# Supplementary Note: Sequential Edits to an Antibody Fv Against an Antibiotic Biosynthesis Monooxygenase

## Target, binder and site

The target was an antibiotic biosynthesis monooxygenase from Streptosporangiaceae; the sequence used may be one domain of a larger protein.

Target sequence: MTVRVLLRYRGSEDEIGAAFHTISRKLQGTPGLLGSELWRDIGDSRAFVVSSEWTSREAFDTWERGPDHKATTQPLRPYHDSAGGRAFELVEVVAAYR

The binder was an antibody Fv, with its heavy chain variable domain called HC and its light chain variable domain called LC. Residues are numbered sequentially along each chain as shown, not by an antibody scheme.

Starting binder: VH: EVKLVESEGGLVQPGSSMKFSCTASGFYFEYEDMAWVRQVPGKGLEWVANIKHNGSDIDYLDSLKSRFIISRDNAKNILYLQMSSLKSEDTATYYCARLNIAYYFDYWGQGTTLTVSS VL: DIVMTQSQKFMSTSVGDRVSVTCKASQNIPFLSAWYQQKPGQSPKALIYSTSSRLSGVPDRFTGSGSGTDFTLTINNVQSEDLAYFCQQYYDDKMTFGGGTKLEIK

Structure prediction before any mutation:
């Protein structure tokens, strides 16, 4: 079952966007990564979410445990939203319509 | 309410071993990175070790990595620090701390004191 | 390893003053991870992260700034409970702290 990983960020769109693009270029070809998106909150232009989609929990866990995870994600870490709940959200897609 | 509670400290002789535990509550422990930070009375803070939420990606202060072991039990919400071959310079207050993704410590325990003296 | 230097170990000040606590890194870092406040007998409390971002519940009289090697915590309207301040960095999988600056309130 596919999963989504959500992380929340706060800052300028230009800086967060540049960091997101840098990370996304490094992630190309990662086994099990289906894609990623950067979302801007409509009601708060400084609030963002990065959503990545993975073929399975195991694919995400393998990448997260890998040697490159910390260095690859570094460009966004300064913008992490400290007011959030859990450090990240991990959810399984149980139903979808298109 | 986030709470971090370290186990009782003590007085030990050089060469001894000791293990601290830290019981976490008020948050999803298995989603958060954790660390130990120590402070010598009258001196600054010193990072000891950190461990990723899933138990991987362990880092130590270089001078301590041969003698100290950080670990976690996510089923019990406990962080551990196993210390061996203790030296007088290990005398300090040891803090359990939660490591934010932005690489700062957003919650700290009240601290537990280790004294290494002959 | 990156050494964080707080050159002033003690600063004399008065309630209501504006003070600047400085922190210097031994090499360029992309941001300062945090500033902490510590009261006697208590654990540290984070005030500012990522150079200038204030944590929730921290008064706006605390302001963080700087870049490269030079970072500053500015405290406006010093209170009688403002005591010790530490900077912290994270870079290249290493964390280090400044030696601390203690405000002595007159």
């Amino acid at each position: 079952m596919t999963v989504r990983v959500l992380l929340r960020y706060r800052g300028s769109e230009d800086e967060i966007g540049a960091a997101f693009h840098t990370i996304s270029r490094k992630l190309q070809g990662t086994p099990g990564l289906l894609g990623s998106e950067l979302w801007r909150d409509i009601g708060d232009s400084r609030a963002f979410v990065v959503s990545s989609e993975w073929t399975s929990r195991e694919a995400f866990d393998t990448w997260e445990r890998g040697p490159d995870h910390k260095a690859t994600t570094q460009p966004l870490r300064p913008y992490h939203d400290s007011a959030g709940g859990r450090a990240f959200e991990l959810v399984e897609v149980v139903a979808a319509y298109r | 309410e986030v709470k971090l509670v370290e186990s009782e400290g003590g007085l030990v002789q050089p060469g001894s071993s000791m293990k601290f535990s830290c019981t976490a509550s008020g948050f999803y422990f298995e989603y958060e990175d954790m660390a130990w930070v120590r402070q010598v009375p009258g001196k600054g803070l010193e990072w000891v070790a950190n461990i990723k939420h899933n138990g991987s990606d362990i880092d130590y202060l270089d001078s301590l990595k041969s003698r100290f072991i950080i670990s976690r039990d996510n089923a019990k919400n406990i962080l551990y620090l196993q210390m061996s071959s203790l030296k007088s310079e290990d005398t300090a207050t040891y803090y359990c701390a939660r490591l934010n993704i932005a690489y700062y410590f957003d919650y700290w325990g009240q601290g537990t004191t280790l004294t290494v003296s002959s | 390893d990156i050494v964080m230097t707080q050159s002033q170990k003690f600063m004399s000040t008065s309630v209501g003053d504006r003070v600047s606590v400085t922190c210097k890194a031994s090499q360029n870092i992309p941001f300062l991870s945090a500033w902490y406040q510590q009261k006697p007998g208590q654990s540290p409390k984070a005030l500012i992260y990522s150079t200038s971002s204030r944590l929730s519940g921290v008064p706006d009289r605390f302001t963080g700034s700087g870049s490269g090697t030079d970072f500053t915590l500015t405290i406006n309207n010093v209170q009688s409970e403002d005591l010790a301040y530490f900077c912290q960095q994270y870079y290249d999988d290493k964390m280090t702290f400044g030696g601390g600056t203690k405000l002595e309130i007159k």

The site combined a helical stretch of the target, from Glu64 to Tyr79, with nearby loops around His80 and Arg86 to Phe88 and strand residues such as Leu7 and Arg10. It was rich in basic side chains (Arg65, Lys70, Arg77, Arg86), with Glu64 as an acidic exception and Pro78, Ala87 and Phe88 as nonpolar surface. In the starting model, HC Asp57, HC Asp59 and LC Asp93 formed salt bridges with target Lys70, and HC Tyr28 and HC Tyr31 lay against target Arg86.

Structures and outcomes alike were computed: every change in binding given here is a prediction, and none was measured. Each design was compared with the baseline, meaning the best design so far.

## HC Lys52Ile with LC Tyr49Trp

The effect of HC Lys52Ile with LC Tyr49Trp on binding was predicted to be strongly detrimental, and the baseline stayed as it was. HC Lys52, in CDR-H2, had hydrogen-bonded to target His69 and to the backbone of target Glu64; Ile52 kept only contact with Glu64. LC Tyr49, a framework residue, had bonded to the backbone of target His80, and Trp49 replaced that bond with contacts to Pro78, Tyr79 and His80. Lost hydrogen bonding probably contributed, but the two edits cannot be separated.

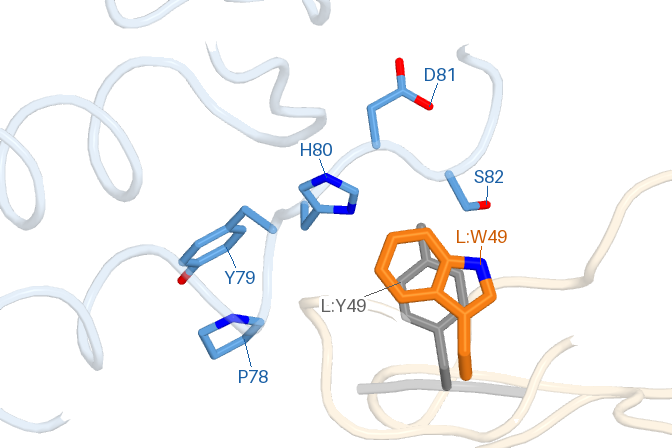
Close-up of LC Tyr49Trp beside target Pro78, Tyr79, His80 and Ser82, with the old side chain in gray, the new one in orange and the target's residues in blue. These views use one predicted model apiece and draw its polar contacts as dashes; only those that persist from model to model count as bonds in the text.

## HC Ser56Asp

The complex between the target and the HC Ser56Asp variant was predicted to bind much less tightly than the baseline, which was kept. HC Ser56, in CDR-H2, had only grazed target Arg65. Asp56 lay against Arg65 and formed a salt bridge with it, while neighboring HC Asn54 lost its own packing there. A new pairing of opposite charges would ordinarily look helpful, so the contacts do not explain the size of the loss.

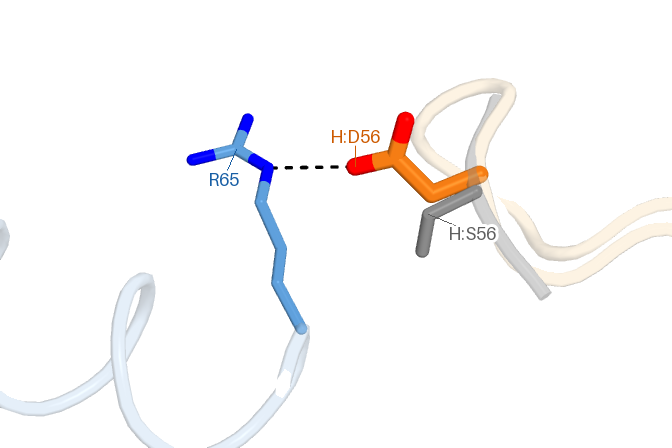
Close-up of HC Ser56Asp beside target Arg65.

## HC Ile101Leu

The binder was changed by HC Ile101Leu. What followed for binding was a predicted enhancement, and this design became the new baseline. Residue 101, in CDR-H3, kept its backbone hydrogen bond to target Arg77 and its contacts with His80 and Ala87, but no longer lay against Arg77. Elsewhere, the salt bridge from HC Asp57 to target Lys70 was missing from the model. Both residues are nonpolar and equal in size, and the contacts do not show why leucine was preferred.

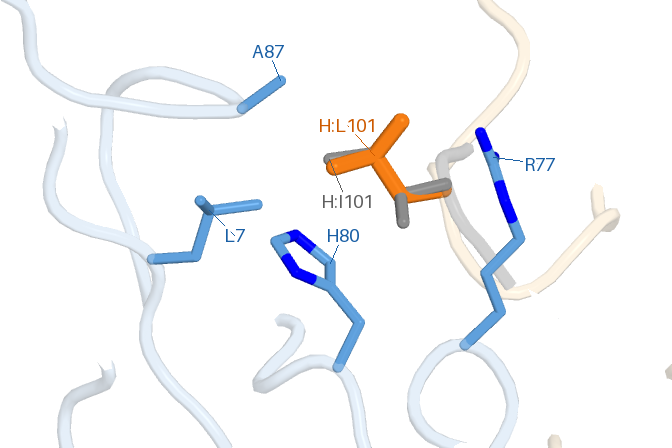
Close-up of HC Ile101Leu beside target Leu7, Arg77, His80 and Ala87.

## LC Tyr49His

In the LC Tyr49His variant, the interaction with the target was predicted to be weakened, so the edit was not carried forward. In this baseline, framework residue Tyr49 lay against target Ser82; His49 made only slight contact with Pro78. The HC Asp57 salt bridge to Lys70 returned, but the backbone hydrogen bond from HC Asn54 to Arg65 was lost. The smaller histidine ring probably covered less of the target than tyrosine had.

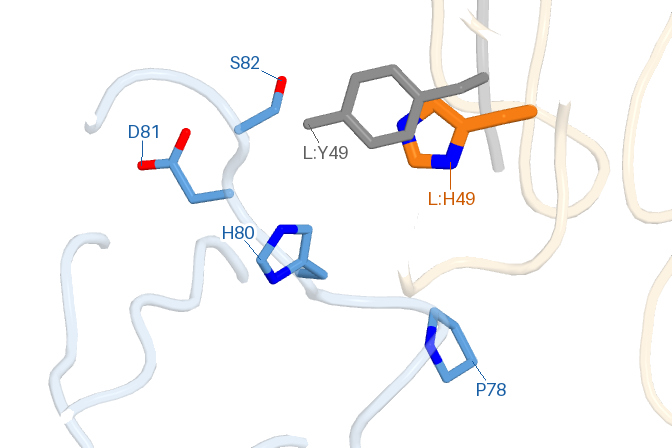
Close-up of LC Tyr49His beside target Pro78, His80, Asp81 and Ser82.

## HC Leu101Asn

The HC Leu101Asn variant was predicted to engage the target less strongly than the baseline did, and the baseline was retained. Asn101 preserved the backbone bond to target Arg77 and the contact with His80. Its side chain also bonded to the backbone of Ala87, where leucine had made nonpolar contact. The likely cost was placing a polar side chain where a nonpolar one had been, which the added hydrogen bond did not repay.

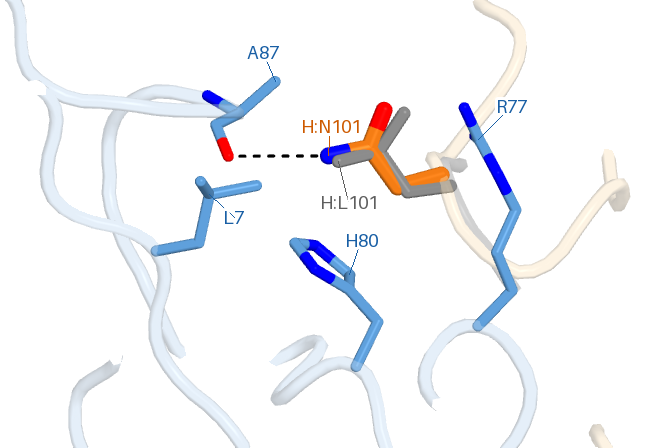
Close-up of HC Leu101Asn beside target Leu7, Arg77, His80 and Ala87.

## HC Leu101Tyr with LC Leu55Pro

Affinity class for HC Leu101Tyr with LC Leu55Pro: compromised, by prediction, with the baseline left in place. Tyr101 retained the backbone bond to target Arg77 and reached Leu7, Arg77 and His80, but gave up Ala87. LC residue 55, in CDR-L2, had no lasting target contact before or after. The larger ring may have fitted this position poorly, though a contribution from the proline cannot be excluded.

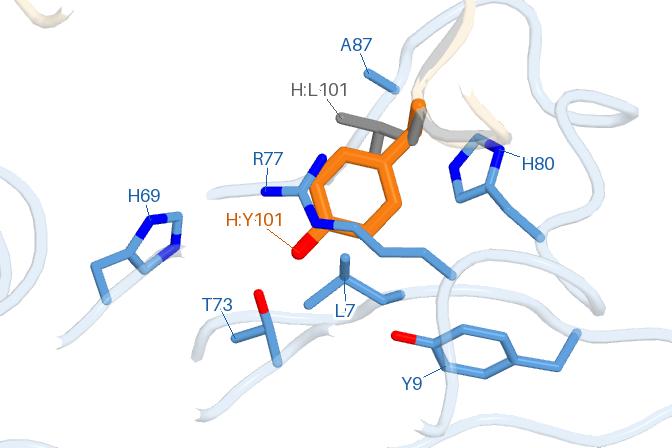
Close-up of HC Leu101Tyr beside target Leu7, Arg77, His80 and Ala87.

## HC Asn100Asp with LC Ser53Arg

The effect of HC Asn100Asp with LC Ser53Arg on binding was predicted to be favorable, and both edits entered the baseline. HC Asn100, in CDR-H3, had only light contact with target His80 and Ser82; Asp100 hydrogen-bonded to His80. LC Ser53, in CDR-L2, had made no lasting contact, whereas Arg53 bonded to the backbone of target Arg10, despite sitting near the similarly charged Arg46. The new polar contacts plausibly helped, but the share owed to each edit is unknown.

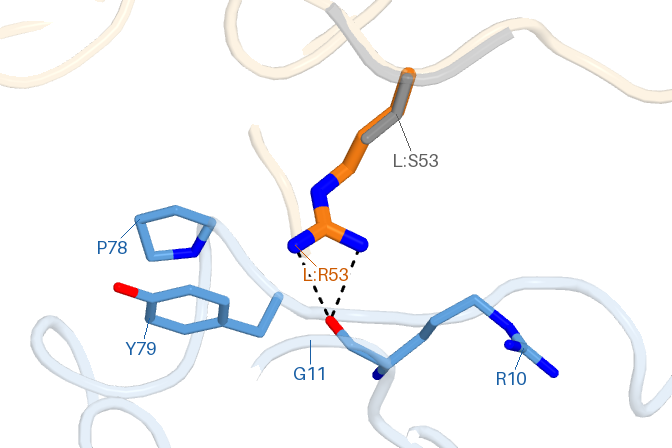
Close-up of LC Ser53Arg beside target Arg10, Gly11, Pro78 and Tyr79.

## HC Lys52Leu with LC Phe31Met and LC Leu32Phe

The complex between the target and the variant carrying HC Lys52Leu, LC Phe31Met and LC Leu32Phe was predicted to bind more tightly than the baseline, and it took over that role. HC Leu52 gave up lysine's hydrogen bonds but lay against both Glu64 and His69 of the target. In CDR-L1, Met31 kept the contact with Pro78, and residue 32 still made no lasting contact. HC Tyr103 also regained a hydrogen bond to Arg77. Nonpolar contact at position 52 may have outweighed the lost bonds, but no design isolated it.

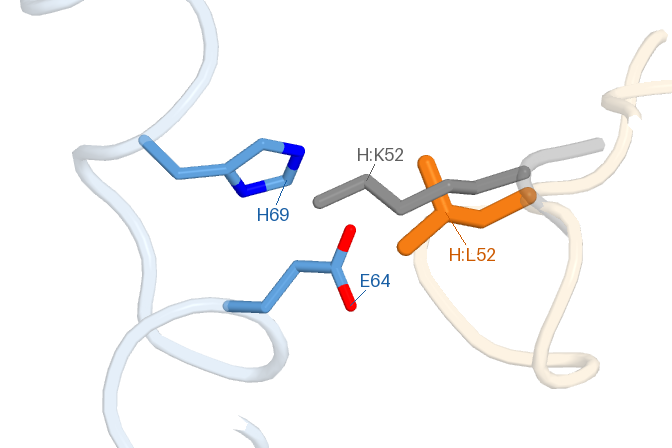
Close-up of HC Lys52Leu beside target Glu64 and His69.

## HC Asn54Asp with HC Ser56Val and HC Leu101Lys

The binder was changed by HC Asn54Asp, HC Ser56Val and HC Leu101Lys. What followed for binding was a predicted impairment, and the baseline held. HC Asn54, in CDR-H2, had hydrogen-bonded to target Glu64 and, through its backbone, to Arg65. Asp54 gained a salt bridge with Arg65 but stood near the like-charged Glu64, a probable source of repulsion. Val56 still touched Arg65, and Lys101 kept all of leucine's listed contacts. HC Leu52 lost its contact with Glu64. The three edits cannot be ranked.

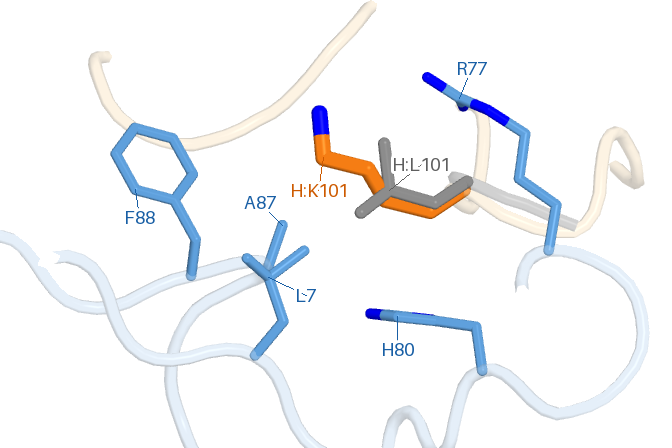
Close-up of HC Leu101Lys beside target Leu7, Arg77, His80, Ala87 and Phe88.

## HC Leu52Trp with LC Ser50Pro

In the variant with HC Leu52Trp and LC Ser50Pro, the interaction with the target was predicted to be greatly weakened, and neither edit was kept. Trp52 touched His69 and Arg77 but left Glu64. LC Ser50, in CDR-L2, had bonded to the backbone of target Pro78; Pro50 made no lasting contact, as its side chain cannot hydrogen-bond. The bonds from HC Tyr103 to Arg77 and from LC Arg53 to the backbone of Arg10 also disappeared. The loss belongs to the pair.

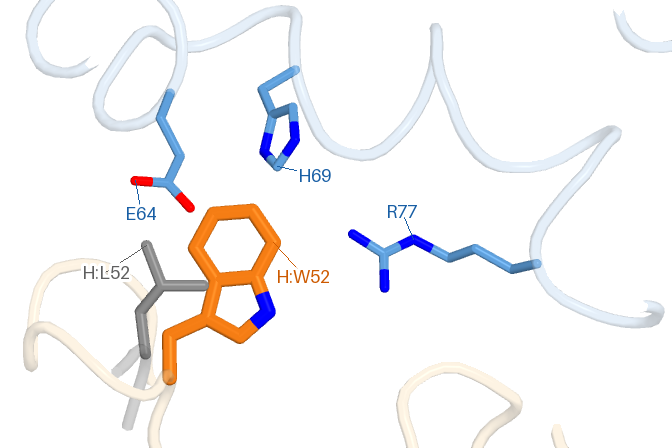
Close-up of HC Leu52Trp beside target Glu64, His69 and Arg77.

## HC Leu101Val with LC Arg53Tyr

The variant with HC Leu101Val and LC Arg53Tyr was predicted to engage the target less strongly than the baseline did, so the baseline continued. Val101 kept leucine's contacts and added one with Arg77. LC Tyr53 lay against Arg10 but lost arginine's hydrogen bond to that residue's backbone and its contact with Tyr79. The lost bond may have mattered, though the valine could have contributed too.

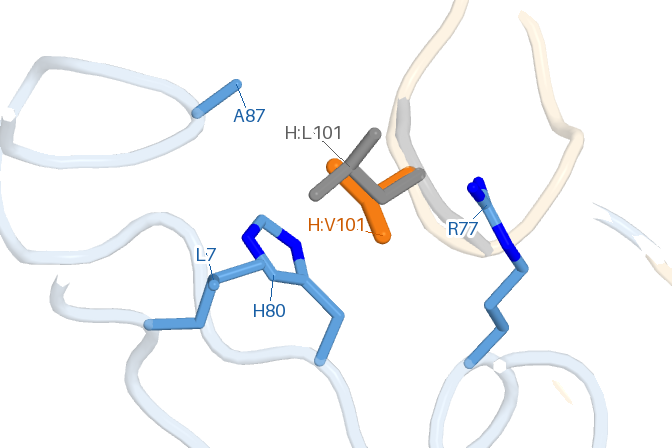
Close-up of HC Leu101Val beside target Leu7, Arg77, His80 and Ala87.

## HC Tyr28Gly with HC Asp100Ser and HC Leu101Ala

Affinity class for HC Tyr28Gly with HC Asp100Ser and HC Leu101Ala: severely compromised, by prediction, and the baseline was unchanged. In the baseline, Tyr28 in CDR-H1 lay against target Arg86, Asp100 bonded to His80, and Leu101 covered His80 and Ala87. All three edits shortened side chains, which probably removed useful contact. The model did not place this variant reliably on the target, however, so its new contacts cannot be described or the loss divided.

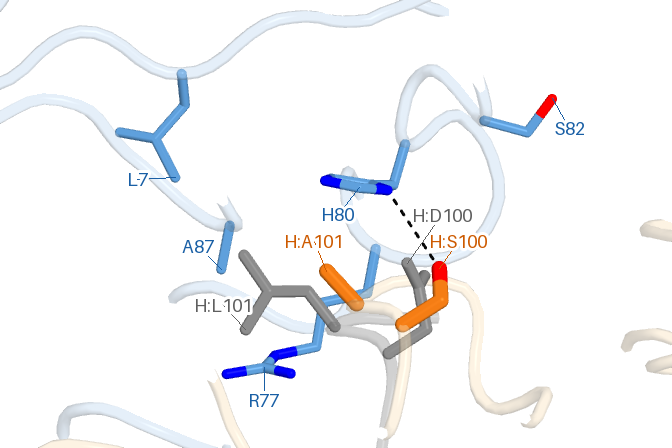
Close-up of HC Leu101Ala and HC Asp100Ser beside target Leu7, Arg77, His80, Ser82 and Ala87.

## HC Asn54Ser with LC Ser50Lys

The effect of HC Asn54Ser with LC Ser50Lys on binding was predicted to be strongly detrimental, leaving the baseline as before. HC Asn54 had bonded to Glu64 and Arg65, and LC Ser50 to the backbone of Pro78. The variant's position on the target was too uncertain to read. Lysine is much larger than serine and adds positive charge to a largely basic site, which may have been unfavorable, but either edit could be responsible.

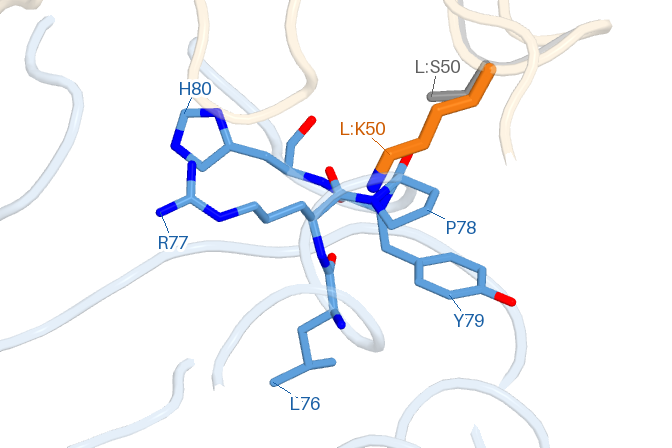
Close-up of LC Ser50Lys, with the variant laid onto the earlier design's pose, beside target Arg77, Pro78, Tyr79 and His80.

## HC Tyr28Phe

The complex between the target and the HC Tyr28Phe variant was predicted to bind about as tightly as the baseline, which was retained. Phe28 lay against target Arg86 just as tyrosine had, while HC Tyr103 lost its hydrogen bond to Arg77. The edit removes only a hydroxyl group, which apparently contributed little here; the aromatic ring remained.

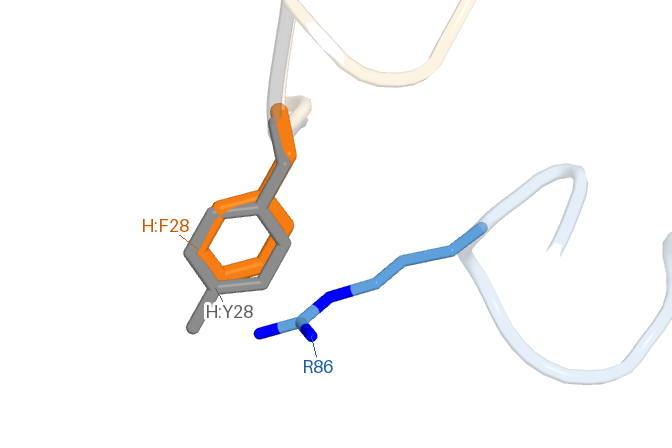
Close-up of HC Tyr28Phe beside target Arg86.

## HC Glu32Tyr with HC Asp57Thr and LC Tyr49Ser

The binder was changed by HC Glu32Tyr, HC Asp57Thr and LC Tyr49Ser. What followed for binding was a large predicted impairment, and none of the edits was adopted. In CDR-H1, Glu32 had bonded to the backbone of target Ala87; Tyr32 bonded to that of Arg86 instead. HC Asp57, in CDR-H2, had a salt bridge with Lys70 and a hydrogen bond to His69, and Thr57 barely reached the target. LC Ser49 lost the bond to the backbone of His80. Uncharged threonine cannot form a salt bridge, a likely part of the loss, but the edits were not separated.

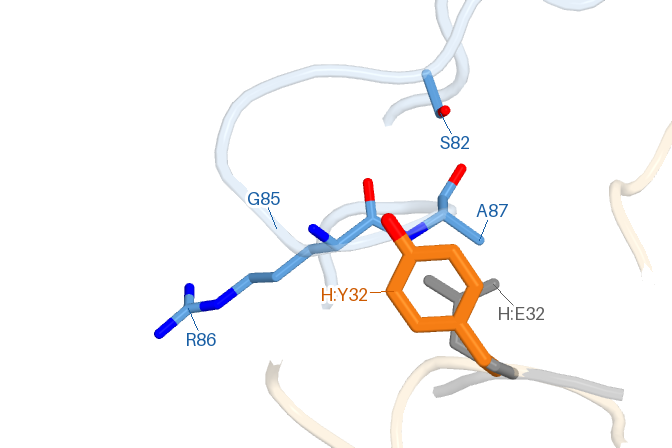
Close-up of HC Glu32Tyr beside target Ser82, Gly85, Arg86 and Ala87.

## HC Tyr31Phe with HC Leu101Gly

In the variant with HC Tyr31Phe and HC Leu101Gly, the interaction with the target was predicted to be weakened, and the baseline remained. Phe31, in CDR-H1, still lay against Arg86 and Phe88. Gly101 kept the backbone bond to Arg77 but lost contact with His80 and Ala87, while LC Phe32 newly touched Gln74, Arg77 and Pro78. Glycine's lack of a side chain probably left a nonpolar contact unfilled, although the phenylalanine's effect was not tested alone.

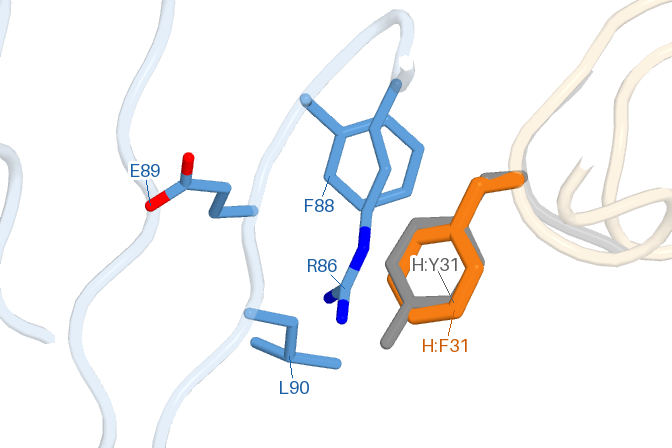
Close-up of HC Tyr31Phe beside target Arg86, Phe88, Glu89 and Leu90.

## HC Tyr28Leu with HC Tyr103Arg

The variant with HC Tyr28Leu and HC Tyr103Arg was predicted to engage the target less strongly than the baseline did, and it was set aside. Leu28 still touched Arg86. HC Tyr103, in CDR-H3, had hydrogen-bonded to target Arg77; Arg103 lost that bond and brought a second positive charge close to it. Repulsion is a reasonable explanation, with the leucine's share unresolved.

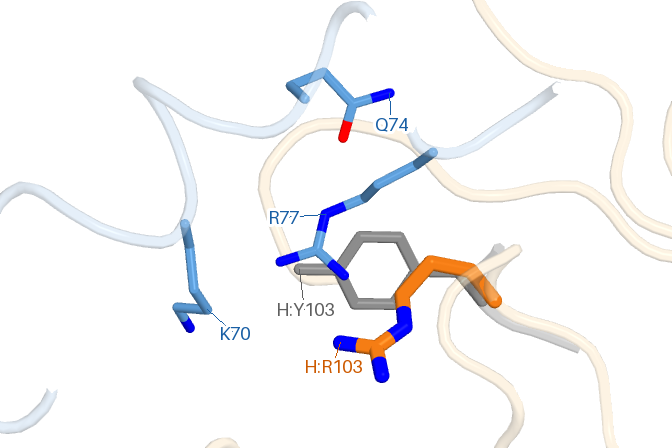
Close-up of HC Tyr103Arg beside target Lys70, Gln74 and Arg77.

## The final design

The best design overall was the one that introduced HC Lys52Leu, LC Phe31Met and LC Leu32Phe on top of HC Ile101Leu, HC Asn100Asp and LC Ser53Arg. It was predicted to bind far better than the starting binder, and its modelled interface was confident.

Final binder: VH: EVKLVESEGGLVQPGSSMKFSCTASGFYFEYEDMAWVRQVPGKGLEWVANILHNGSDIDYLDSLKSRFIISRDNAKNILYLQMSSLKSEDTATYYCARLDLAYYFDYWGQGTTLTVSS VL: DIVMTQSQKFMSTSVGDRVSVTCKASQNIPMFSAWYQQKPGQSPKALIYSTSRRLSGVPDRFTGSGSGTDFTLTINNVQSEDLAYFCQQYYDDKMTFGGGTKLEIK

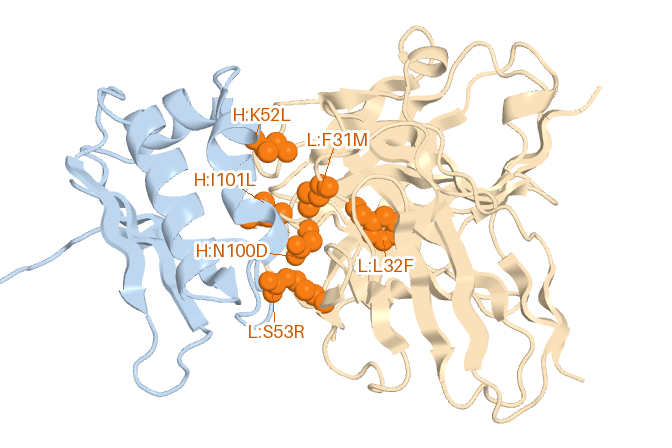
The whole final complex, with the target in pale blue, the binder in pale orange and the side chains that differ from the start shown as orange spheres.

## What this target wants from a binder

The predictions favored leucine at HC position 101, against His80 and Ala87 of the target. Isoleucine and asparagine were worse in single-edit comparisons; tyrosine, lysine, valine, alanine and glycine appeared only in losing combinations. The backbone bond to Arg77 survived most of these changes, so it was not sufficient by itself.

At HC position 52, leucine against Glu64 and His69 belonged to a favorable set, while isoleucine and tryptophan belonged to poor ones. Nearby, the predictions favored keeping HC Asn54 and HC Ser56. Aspartate at 56 was strongly unfavorable alone, despite its salt bridge with Arg65, so adding an acid opposite a base is no guarantee of improvement.

Acidic residues did suit Lys70, which HC Asp57, HC Asp59 and LC Asp93 all faced in the final model. Only HC Asp57 was edited, within a losing group, and its salt bridge was absent from one improved design, so its individual weight is uncertain. HC Asp100, bonded to His80, and LC Arg53, bonded to the backbone of Arg10, arrived together in a favorable design.

An aromatic side chain appeared suitable at HC position 28, against Arg86, where tyrosine and phenylalanine were equivalent. Tyrosine was favored at LC position 49: histidine was worse alone, and tryptophan and serine were in losing groups. The predictions also favored retaining LC Ser50 at Pro78, HC Glu32 at Ala87 and HC Tyr103 at Arg77, though their replacements were tested only alongside other edits. The main things to avoid were a polar side chain at HC 101 and, more tentatively, positive charge beside Arg77 or negative charge beside Glu64.